The antibody Fv in this study covered a stretch of loops and adjoining helices on an EF-hand domain-containing protein from the nematode class Chromadorea. That surface was largely polar, mixing acidic and basic side chains with glycines and an exposed leucine. Nothing was measured at the bench: every structure and outcome described here was computed.

Target sequence, possibly one domain of the protein: MSHFTEADLKKIYDANDVDGNGLFDLAETKKAYAQLGAHAKHIDNFEAEFNKRAKDGHISFDDFKHFAVLQ

Starting heavy and light chains: VH: QVQLQQSGAELAKPGASVNLSCKASGYTFTTYAMHWVKQRPGQGLEWIGYIIPKSGKASYNQQFKDKATLTADKSSSTAYMQLSRLTYEDSSVYYCARRQYDEAVYTFLFDVWGTGTTVTVSS VL: DVLMTQIPLSLPVSLGDQASISCRSSQNLLDLDGNTALEWYLQKPGQSPKLLIYKASNRASGVPDRFSGSGSGTDFTLKISRVEAEDLGVYYCFQDLTDPRTFGSGTKLEIK

Co-folded model of the target and the binder:
């Protein structure tokens, strides 16, 4: 059985990085998160979790790792 | 070459308003937040807030929320700061600064600053 | 608000001296990703600030290796191993952890 790795997550992240700047706003984060399927971390308040990590309304890939269950 | 070109010096009377501009070139204006910083003569730096040009959403240091209004015009790649109800304490140099995410080093940083606009409030 | 305290406010040196500047934050600057949100900037007279150090200890591109940053938590230090004339100006620490973003009060590096 394959594990969902950081590299797998990076592929999803890069596919959703339309501007190529390495940053996601809330809407982009929700869209990428929806693509994680079974690998999505359960989050009670998505906007609050985003806002804890965001700088200038944006998160990076390092922040996005905390939205996924990695093996 | 990334540049932030700030508008020229402003001389204003107490109670007036001024509009400062910061024209970006050499990158896609909507990619990064634009921050504004105040520096009084011979004093340190104060963070005013930022605007996200993509959405037009701004966020403010509470100390400046009734003083400064931040806007962005995507068609001209220009960020603006209006300072209202000017007092002598508003006499300062005002900088715009791009808050870039540098993917090579995985960090946010102020990588490009404007040259500053001097505002002088005088009777 | 996170208070950023710099010591000293003025630091007179001779060229070639080692210089050491302290910055203390009122809160731990470690973010949720394990990065320290502390930066150092130099402002030379008549110029805009310029980045020297990010994440407390990493030199920005083009910054000479005589500049080094250290520290964690709430206590940070910028060192210049041999001061050169182009190093003179005002040094600011800056926290990027939380709003309002805040700068230290500045340390003026000047010739004795």
């Amino acid at each position: 059985m394959s594990h969902f790795t950081e590299a797998d997550l990076k592929k999803i992240y890069d596919a959703n990085d339309v501007d190529g700047n390495g940053l996601f706003d809330l809407a982009e984060t929700k869209k990428a998160y929806a693509q994680l399927g079974a690998h999505a971390k359960h989050i009670d308040n998505f906007e609050a979790e985003f806002n804890k990590r965001a700088k200038d309304g944006h998160i990076s890939f390092d922040d996005f790792k905390h939205f996924a269950v990695l093996q | 070459q990334v540049q932030l070109q700030q508008s020229g010096a402003e001389l204003a009377k107490p109670g007036a308003s001024v509009n400062l501009s910061c024209k970006a070139s050499g990158y896609t204006f909507t990619t990064y937040a634009m921050h504004w910083v105040k520096q009084r003569p011979g004093q340190g730096l104060e963070w005013i807030g930022y605007i996200i040009p993509k959405s037009g959403k701004a966020s403010y240091n509470q100390q400046f929320k009734d003083k400064a209004t931040l806007t962005a015009d995507k068609s001209s790649s220009t960020a603006y700061m209006q300072l209202s109800r000017l007092t002598y304490e508003d006499s300062s140099v005002y900088y715009c600064a791009r808050r870039q995410y540098d993917e090579a080093v995985y960090t946010f940083l102020f990588d490009v600053w404007g040259t500053g606009t001097t505002v002088t409030v005088s009777s | 608000d996170v208070l950023m305290t710099q010591i000293p406010l003025s630091l007179p040196v001779s060229l070639g001296d080692q210089a050491s500047i302290s910055c203390r934050s009122s809160q731990n600057l470690l973010d949720l990703d394990g990065n320290t949100a502390l930066e150092w900037y130099l402002q030379k007279p008549g110029q805009s600030p310029k980045l020297l150090i990010y994440k407390a200890s990493n030199r920005a591109s083009g910054v000479p290796d005589r500049f080094s940053g250290s520290g964690s938590g709430t206590d940070f230090t910028l060192k210049i191993s041999r001061v050169e004339a182009e190093d003179l100006g005002v040094y600011y620490c800056f926290q990027d952890l939380t709003d309002p973003r805040t700068f230290g009060s500045g340390t003026k590096l000047e010739i004795k």

Residues are numbered sequentially along each chain, not by an antibody convention. Each candidate was built on the best design so far and compared with it, and only improvements were carried forward.

## Candidate 1: heavy 32 and light 32

The first candidate combined heavy Y32→S/light L32→S. In CDR-H1 the tyrosine lay against target N21 and L23, and in CDR-L1 the leucine rested on target K52 and R53. The variant's predicted grip on the target loosened, and the mutations were dropped. No reliable bound arrangement emerged. Serine was probably too small to replace the lost packing, though either site could have been responsible.

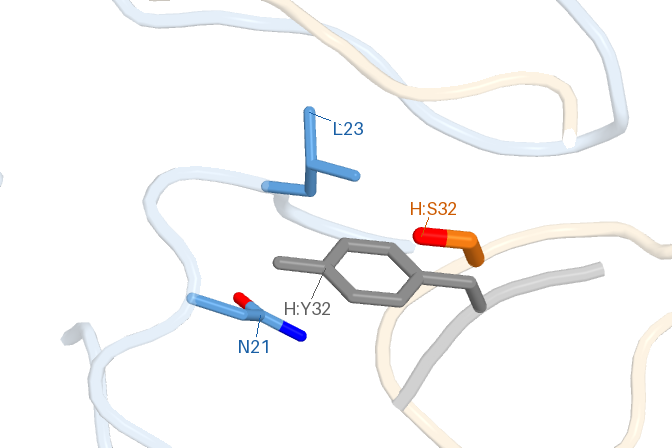
Heavy Y32→S beside target N21 and L23, with the old side chain gray, the new one orange and target residues blue. The close-ups each come from a single predicted structure, whose polar contacts are dashed; the discussion ignores those that don't recur across predictions.

## Candidate 2: heavy 52 and 108

Heavy I52→V/F108→L altered an isoleucine in CDR-H2 that grazed target D56, G57 and H58, and a phenylalanine in CDR-H3 that lay against target L23 and K55. In the prediction, the pair appeared to improve binding, and both were kept. The valine settled against target H58 and the leucine stayed on target K55, while heavy positions 108 and 32 lost touch with target L23. Smaller side chains may have allowed a closer fit, but their contributions could not be separated.

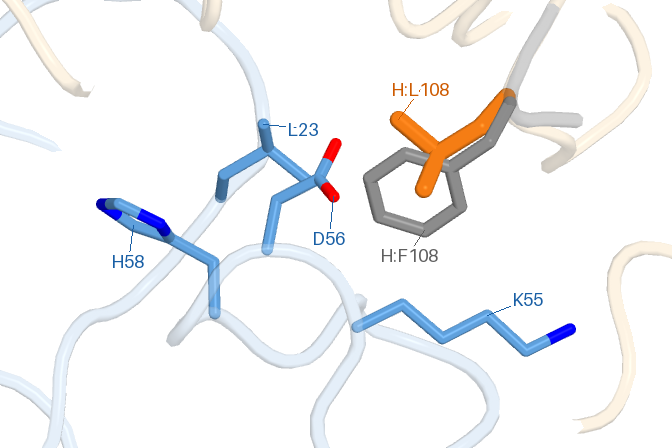
Heavy F108→L with target L23, K55, D56 and H58.

## Candidate 3: heavy 106

Heavy Y106→K replaced a CDR-H3 tyrosine that only brushed target D62. The model indicated a stronger interface, and the lysine was retained. It too scarcely reached that aspartate, so direct contacts did not explain the gain. Longer-range attraction between opposite charges was one possibility.

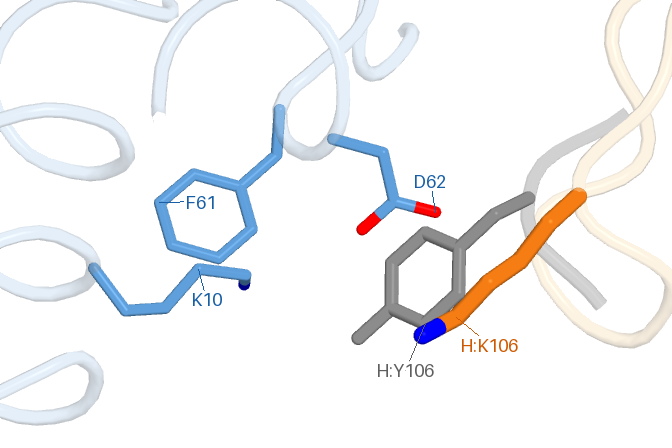
Heavy Y106→K near target K10, F61 and D62.

## Candidate 4: heavy 50

Heavy Y50→F removed the hydroxyl from a CDR-H2 tyrosine that rested on target D56. With this mutation, the binder was predicted to grip much worse, and the tyrosine stayed. Phenylalanine still packed against the aspartate, leaving no obvious gap in the contacts. A ring tipped with a polar group may have suited this charged neighborhood better than a purely nonpolar one.

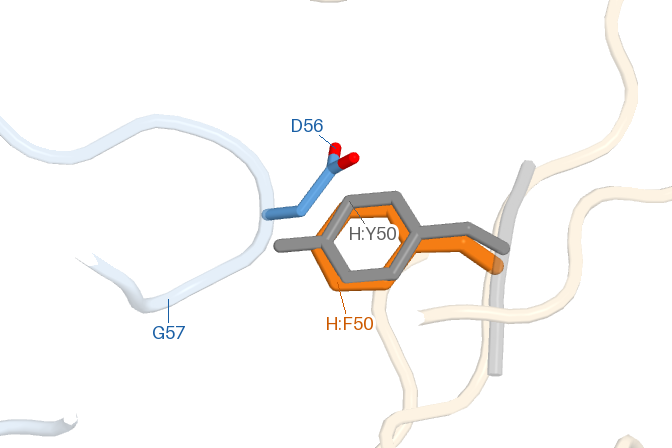
Heavy Y50→F beside target D56 and G57.

## Candidate 5: heavy 108

Heavy L108→E put an acid in place of the leucine lying against target K55. The computed effect was a far looser hold, and the change was discarded. The model could not place the binder with confidence. Although glutamate can pair with lysine, this position probably needed nonpolar packing, and the new charge may also have been repelled by nearby target D56.

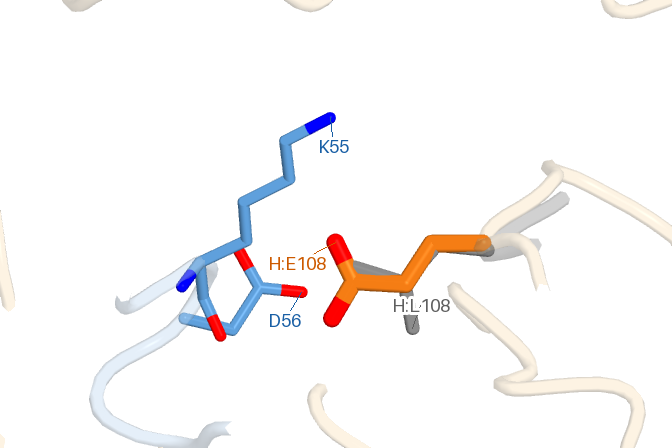
Heavy L108→E, laid onto the earlier design's pose, with target K55 and D56.

## Candidate 6: heavy 101

Heavy Y101→W enlarged a CDR-H3 ring that covered target G22, L23 and S60. The predicted grip neither tightened nor loosened appreciably, so tyrosine remained. Tryptophan kept the packing on target L23 and S60 but not on G22. Either aromatic face seemed able to cover the leucine, with nothing gained from extra bulk.

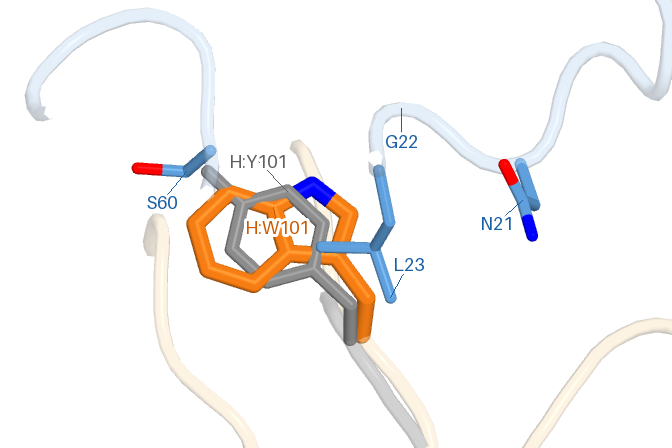
Heavy Y101→W with target N21, G22, L23 and S60.

## Candidate 7: heavy 50

Heavy Y50→L exchanged the tyrosine on target D56 for a branched aliphatic side chain. This appeared to impair modelled binding severely and was not kept. No dependable complex was obtained. Leucine lacked both the flat ring and the hydroxyl, and with the phenylalanine result this suggested that hydrophobic bulk alone was insufficient.

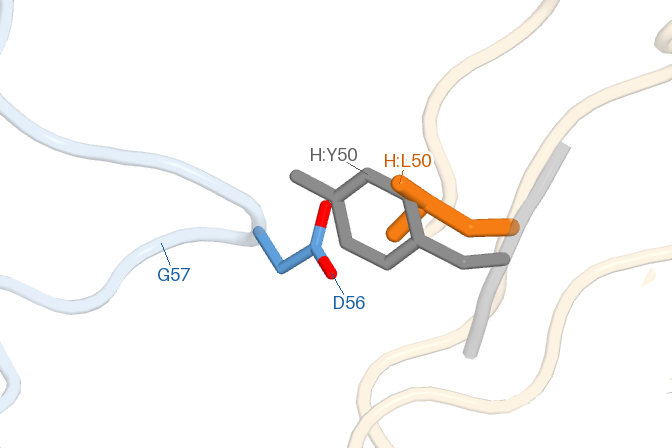
Heavy Y50→L next to target D56 and G57.

## Candidate 8: heavy 108 and light 37

Heavy L108→F/light A37→K restored the original ring where leucine contacted target K55, and replaced a CDR-L1 alanine that lightly touched the same lysine. According to the model, the interface weakened greatly, and neither mutation was adopted. The binder's position became uncertain. Phenylalanine had been accommodated in the starting design, so a long, positive side chain crowding target K55 was the likelier cause, although it was not tested alone.

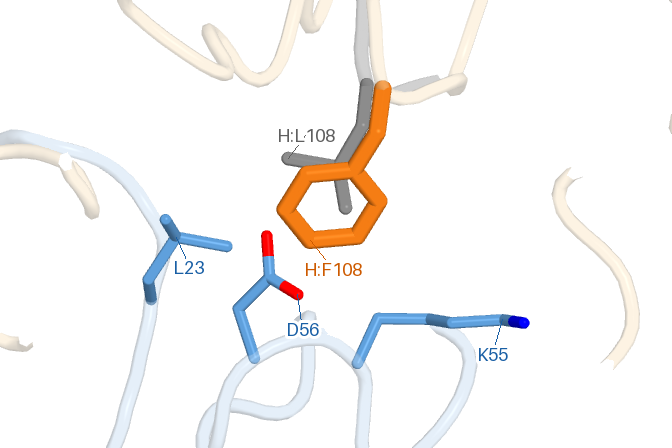
Heavy L108→F with target L23, K55 and D56.

## Candidate 9: heavy 54 and 103

In heavy K54→H/E103→Q, the original CDR-H2 lysine formed salt bridges with target D19 and E28. The CDR-H3 glutamate hydrogen-bonded to the backbone of target G22 while sitting near the like charge of target D17. With these mutations, the predicted grip was worse, and both were dropped. Glutamine bonded to the backbone of target G20 and packed on N21 and G22, but histidine only skimmed target D25. Losing the salt bridges plausibly outweighed any benefit from neutralizing the glutamate.

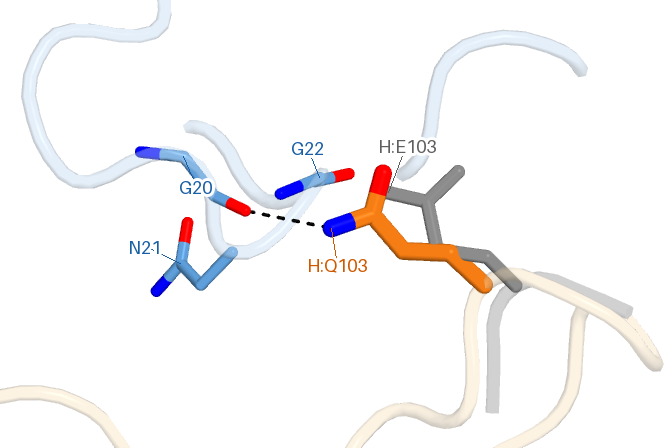
Heavy E103→Q beside target G20, N21 and G22.

## Candidate 10: heavy 31 and 101

Heavy T31→S/Y101→W changed a CDR-H1 threonine that packed on target N21 and bonded to it through the backbone, along with the tyrosine over target G22, L23 and S60. The computed hold was neither tighter nor looser, and the best design so far stood. Serine kept the backbone hydrogen bond but lost the packing, while tryptophan behaved as before. The threonine's methyl group therefore seemed to matter little.

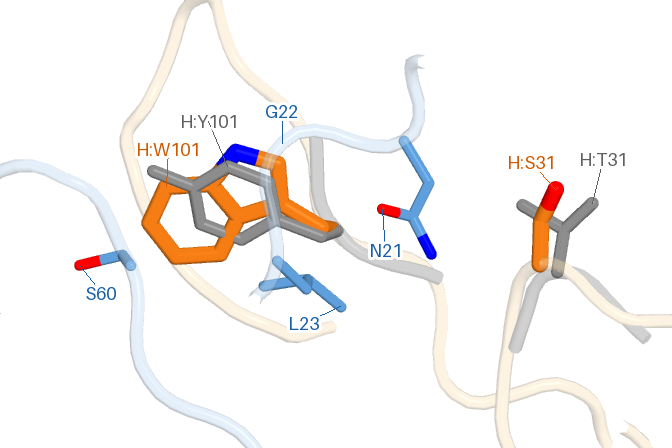
Heavy T31→S/Y101→W with target N21, G22, L23 and S60.

## Candidate 11: heavy 103

Heavy E103→M replaced the glutamate that bonded to the backbone of target G22 and lay close to target D17. The variant's predicted grip tightened, and methionine was carried forward. It lay along target N21 and G22 without the hydrogen bond. Relief of charge repulsion, together with flexible packing against the loop, probably more than repaid that loss.

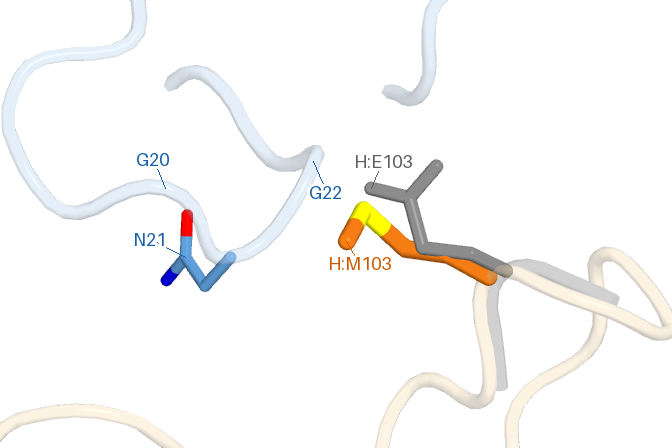
Heavy E103→M against target G20, N21 and G22.

## Candidate 12: heavy 99 and light 32

Heavy R99→K/light L32→A altered a CDR-H3 arginine at the fringe of target D56 and the leucine resting on target K52 and R53. The pair appeared to impair predicted binding greatly and was set aside. No convincing binding pose remained. As in the first candidate, shortening light L32 may have removed useful packing, but the arginine could also have mattered, perhaps by supporting its own loop.

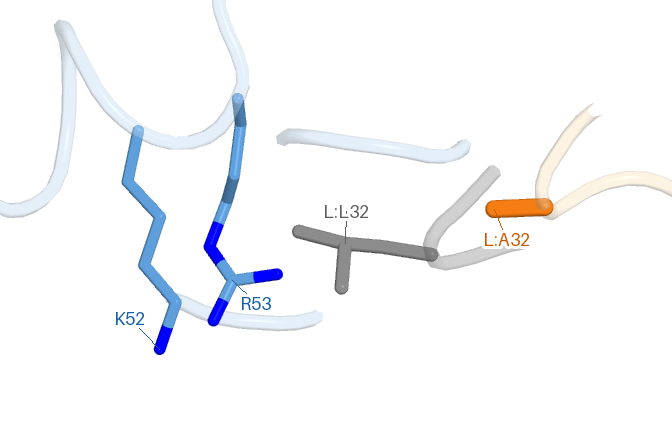
Light L32→A beside target K52 and R53.

## Candidate 13: heavy 50 and 108

Heavy Y50→L/L108→Y swapped two side chains. The tyrosine packed on target D56 and by now also hydrogen-bonded to the backbone of target G57, while the leucine lay on target K55. The model indicated a much weaker interface, and the swap was rejected.

Heavy L50 still touched target D56 but made no hydrogen bond, and heavy Y108 reached target L23 as well as K55. Packing was lost between heavy V52 and target H58, heavy Y101 and target G22, and light L32 and target R53. Since heavy Y50→L had been damaging alone, it could have accounted for the result.

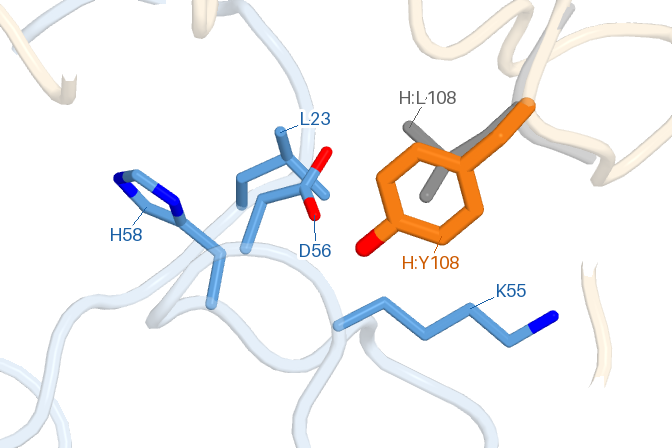
Heavy L108→Y with target L23, K55, D56 and H58.

## Candidate 14: heavy 31 and 52

Heavy T31→Q/V52→N introduced amides in place of the threonine on target N21 and the valine on target H58. With them, the binder was predicted to grip far worse, and neither was retained. Glutamine preserved the contacts with target N21 and bonded to the backbone of target D19, while asparagine bonded to the backbone of target D56 instead of packing on H58. Light L32 lost target R53, and light D33 lost its hydrogen bond to target H66. The new bonds may have come at the price of a poorer overall fit.

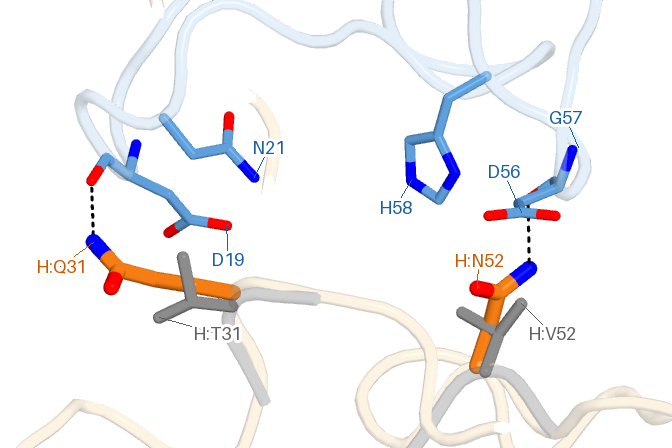
Heavy T31→Q/V52→N with target D19, N21, D56, G57 and H58.

## Candidate 15: heavy 50

Heavy Y50→K placed a positive charge where tyrosine contacted target D56 and the backbone of target G57. The computed hold became far looser, so tyrosine was kept. The model found no trustworthy placement. Target D56 already had a positive partner in light R101, and a flexible lysine probably could not reproduce the tyrosine's shape and polar tip.

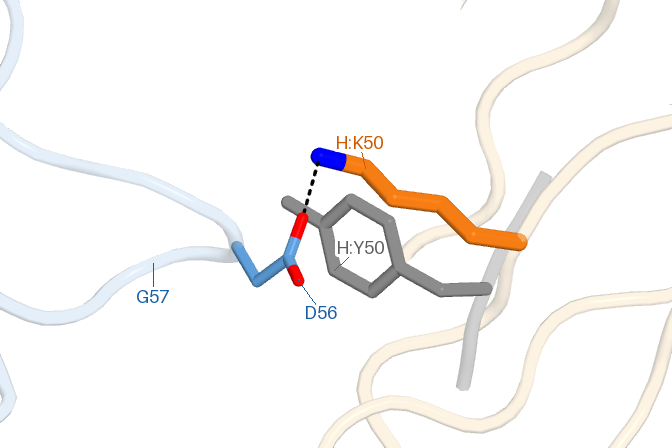
Heavy Y50→K near target D56 and G57.

## Candidate 16: heavy 31 and light 98

Heavy T31→N/light T98→E replaced the threonine on target N21 and a CDR-L3 threonine with no consistent target contact. The predicted grip tightened, and both mutations joined the best design so far. Asparagine kept the packing and backbone bond to target N21, and glutamate formed no lasting contact. Heavy Y32 regained target L23, while heavy Y50 lost its bond to target G57. These shifts neither clearly explained the gain nor showed which mutation produced it.

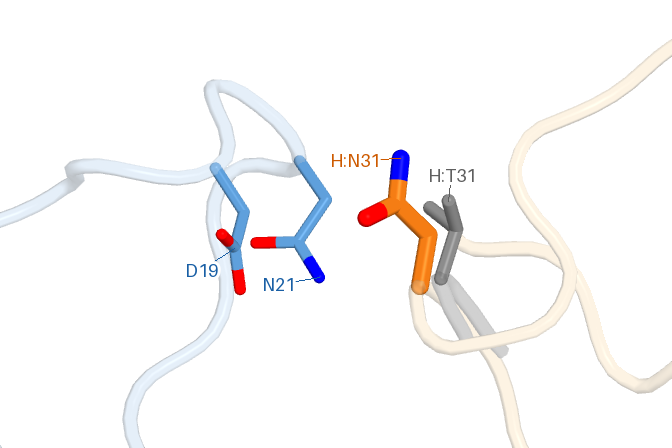
Heavy T31→N beside target D19 and N21.

## Candidate 17: light 101

Light R101→K exchanged the CDR-L3 arginine that formed a salt bridge with target D56 for another base. In the prediction, this appeared to impair binding severely, and arginine stayed. Lysine kept the bridge, and heavy Y50 regained its bond to target G57. However, heavy A33 lost its packing on target D56, light D96 lost its bridge to target K55, and light D96 and D99 came close to the like charge of target D56. Arginine's broad guanidinium group had probably organized this charged cluster in a way lysine could not.

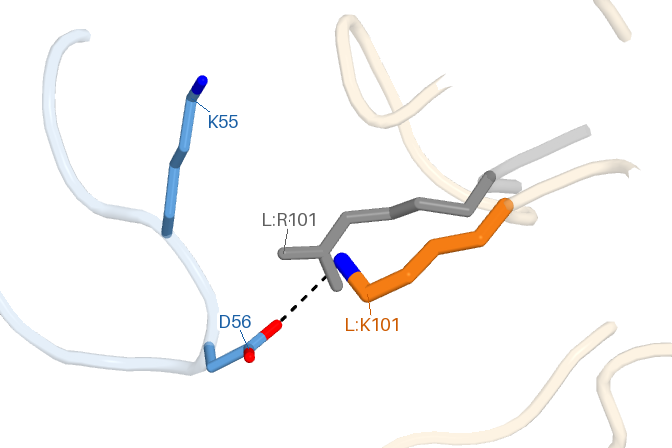
Light R101→K with target K55 and D56.

## What the target asked of a binder

The best design overall was candidate 16, carrying heavy T31→N/I52→V/E103→M/Y106→K/F108→L and light T98→E. Its interface was modelled with confidence, and its predicted binding was far better than that of the starting design.

Final heavy and light chains: VH: QVQLQQSGAELAKPGASVNLSCKASGYTFTNYAMHWVKQRPGQGLEWIGYIVPKSGKASYNQQFKDKATLTADKSSSTAYMQLSRLTYEDSSVYYCARRQYDMAVKTLLFDVWGTGTTVTVSS VL: DVLMTQIPLSLPVSLGDQASISCRSSQNLLDLDGNTALEWYLQKPGQSPKLLIYKASNRASGVPDRFSGSGSGTDFTLKISRVEAEDLGVYYCFQDLEDPRTFGSGTKLEIK

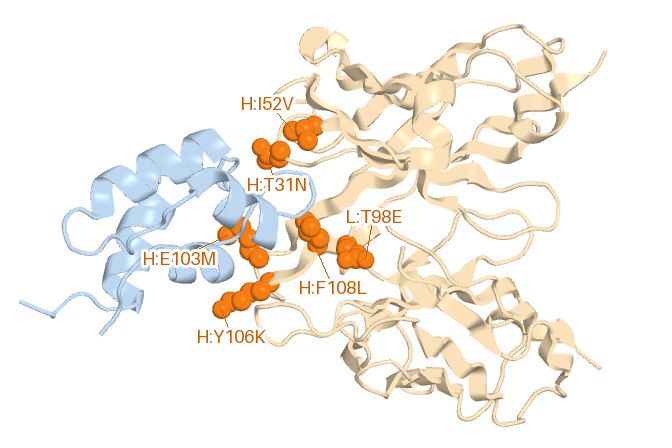
The whole final complex, with the target pale blue, the binder pale orange and side chains that differ from the start as orange spheres.

The predictions favored a closely fitted site around target K55 and D56. The aspartate was held by heavy A33, H35 and Y50 and light R101, with tyrosine and arginine preferred over even their closest substitutes. The lysine was met by acids at light 31 and 96 and a nonpolar side chain at heavy 108, best represented by leucine. Alongside, heavy V52 packed on target H58, light L32 on target K52, and light D33 bonded to target H66.

On the loop around target N21, the predictions favored aromatic cover from heavy 32 and 101, a backbone hydrogen bond from heavy 31, and uncharged methionine at heavy 103. Lysines suited the acidic margins, with heavy K54 bridging target D19 and E28 and heavy K106 lying near target D62.

They argued against replacing heavy Y50 or light R101 and against acids at heavy 103 or 108. Less certainly, because the mutations came in pairs, they disfavored shrinking position 32 of either chain, removing heavy K54, placing asparagine at heavy 52 or adding lysine at light 37. Extra hydrogen bonds and nominally matching charges did not ensure better predicted binding when the surrounding fit suffered.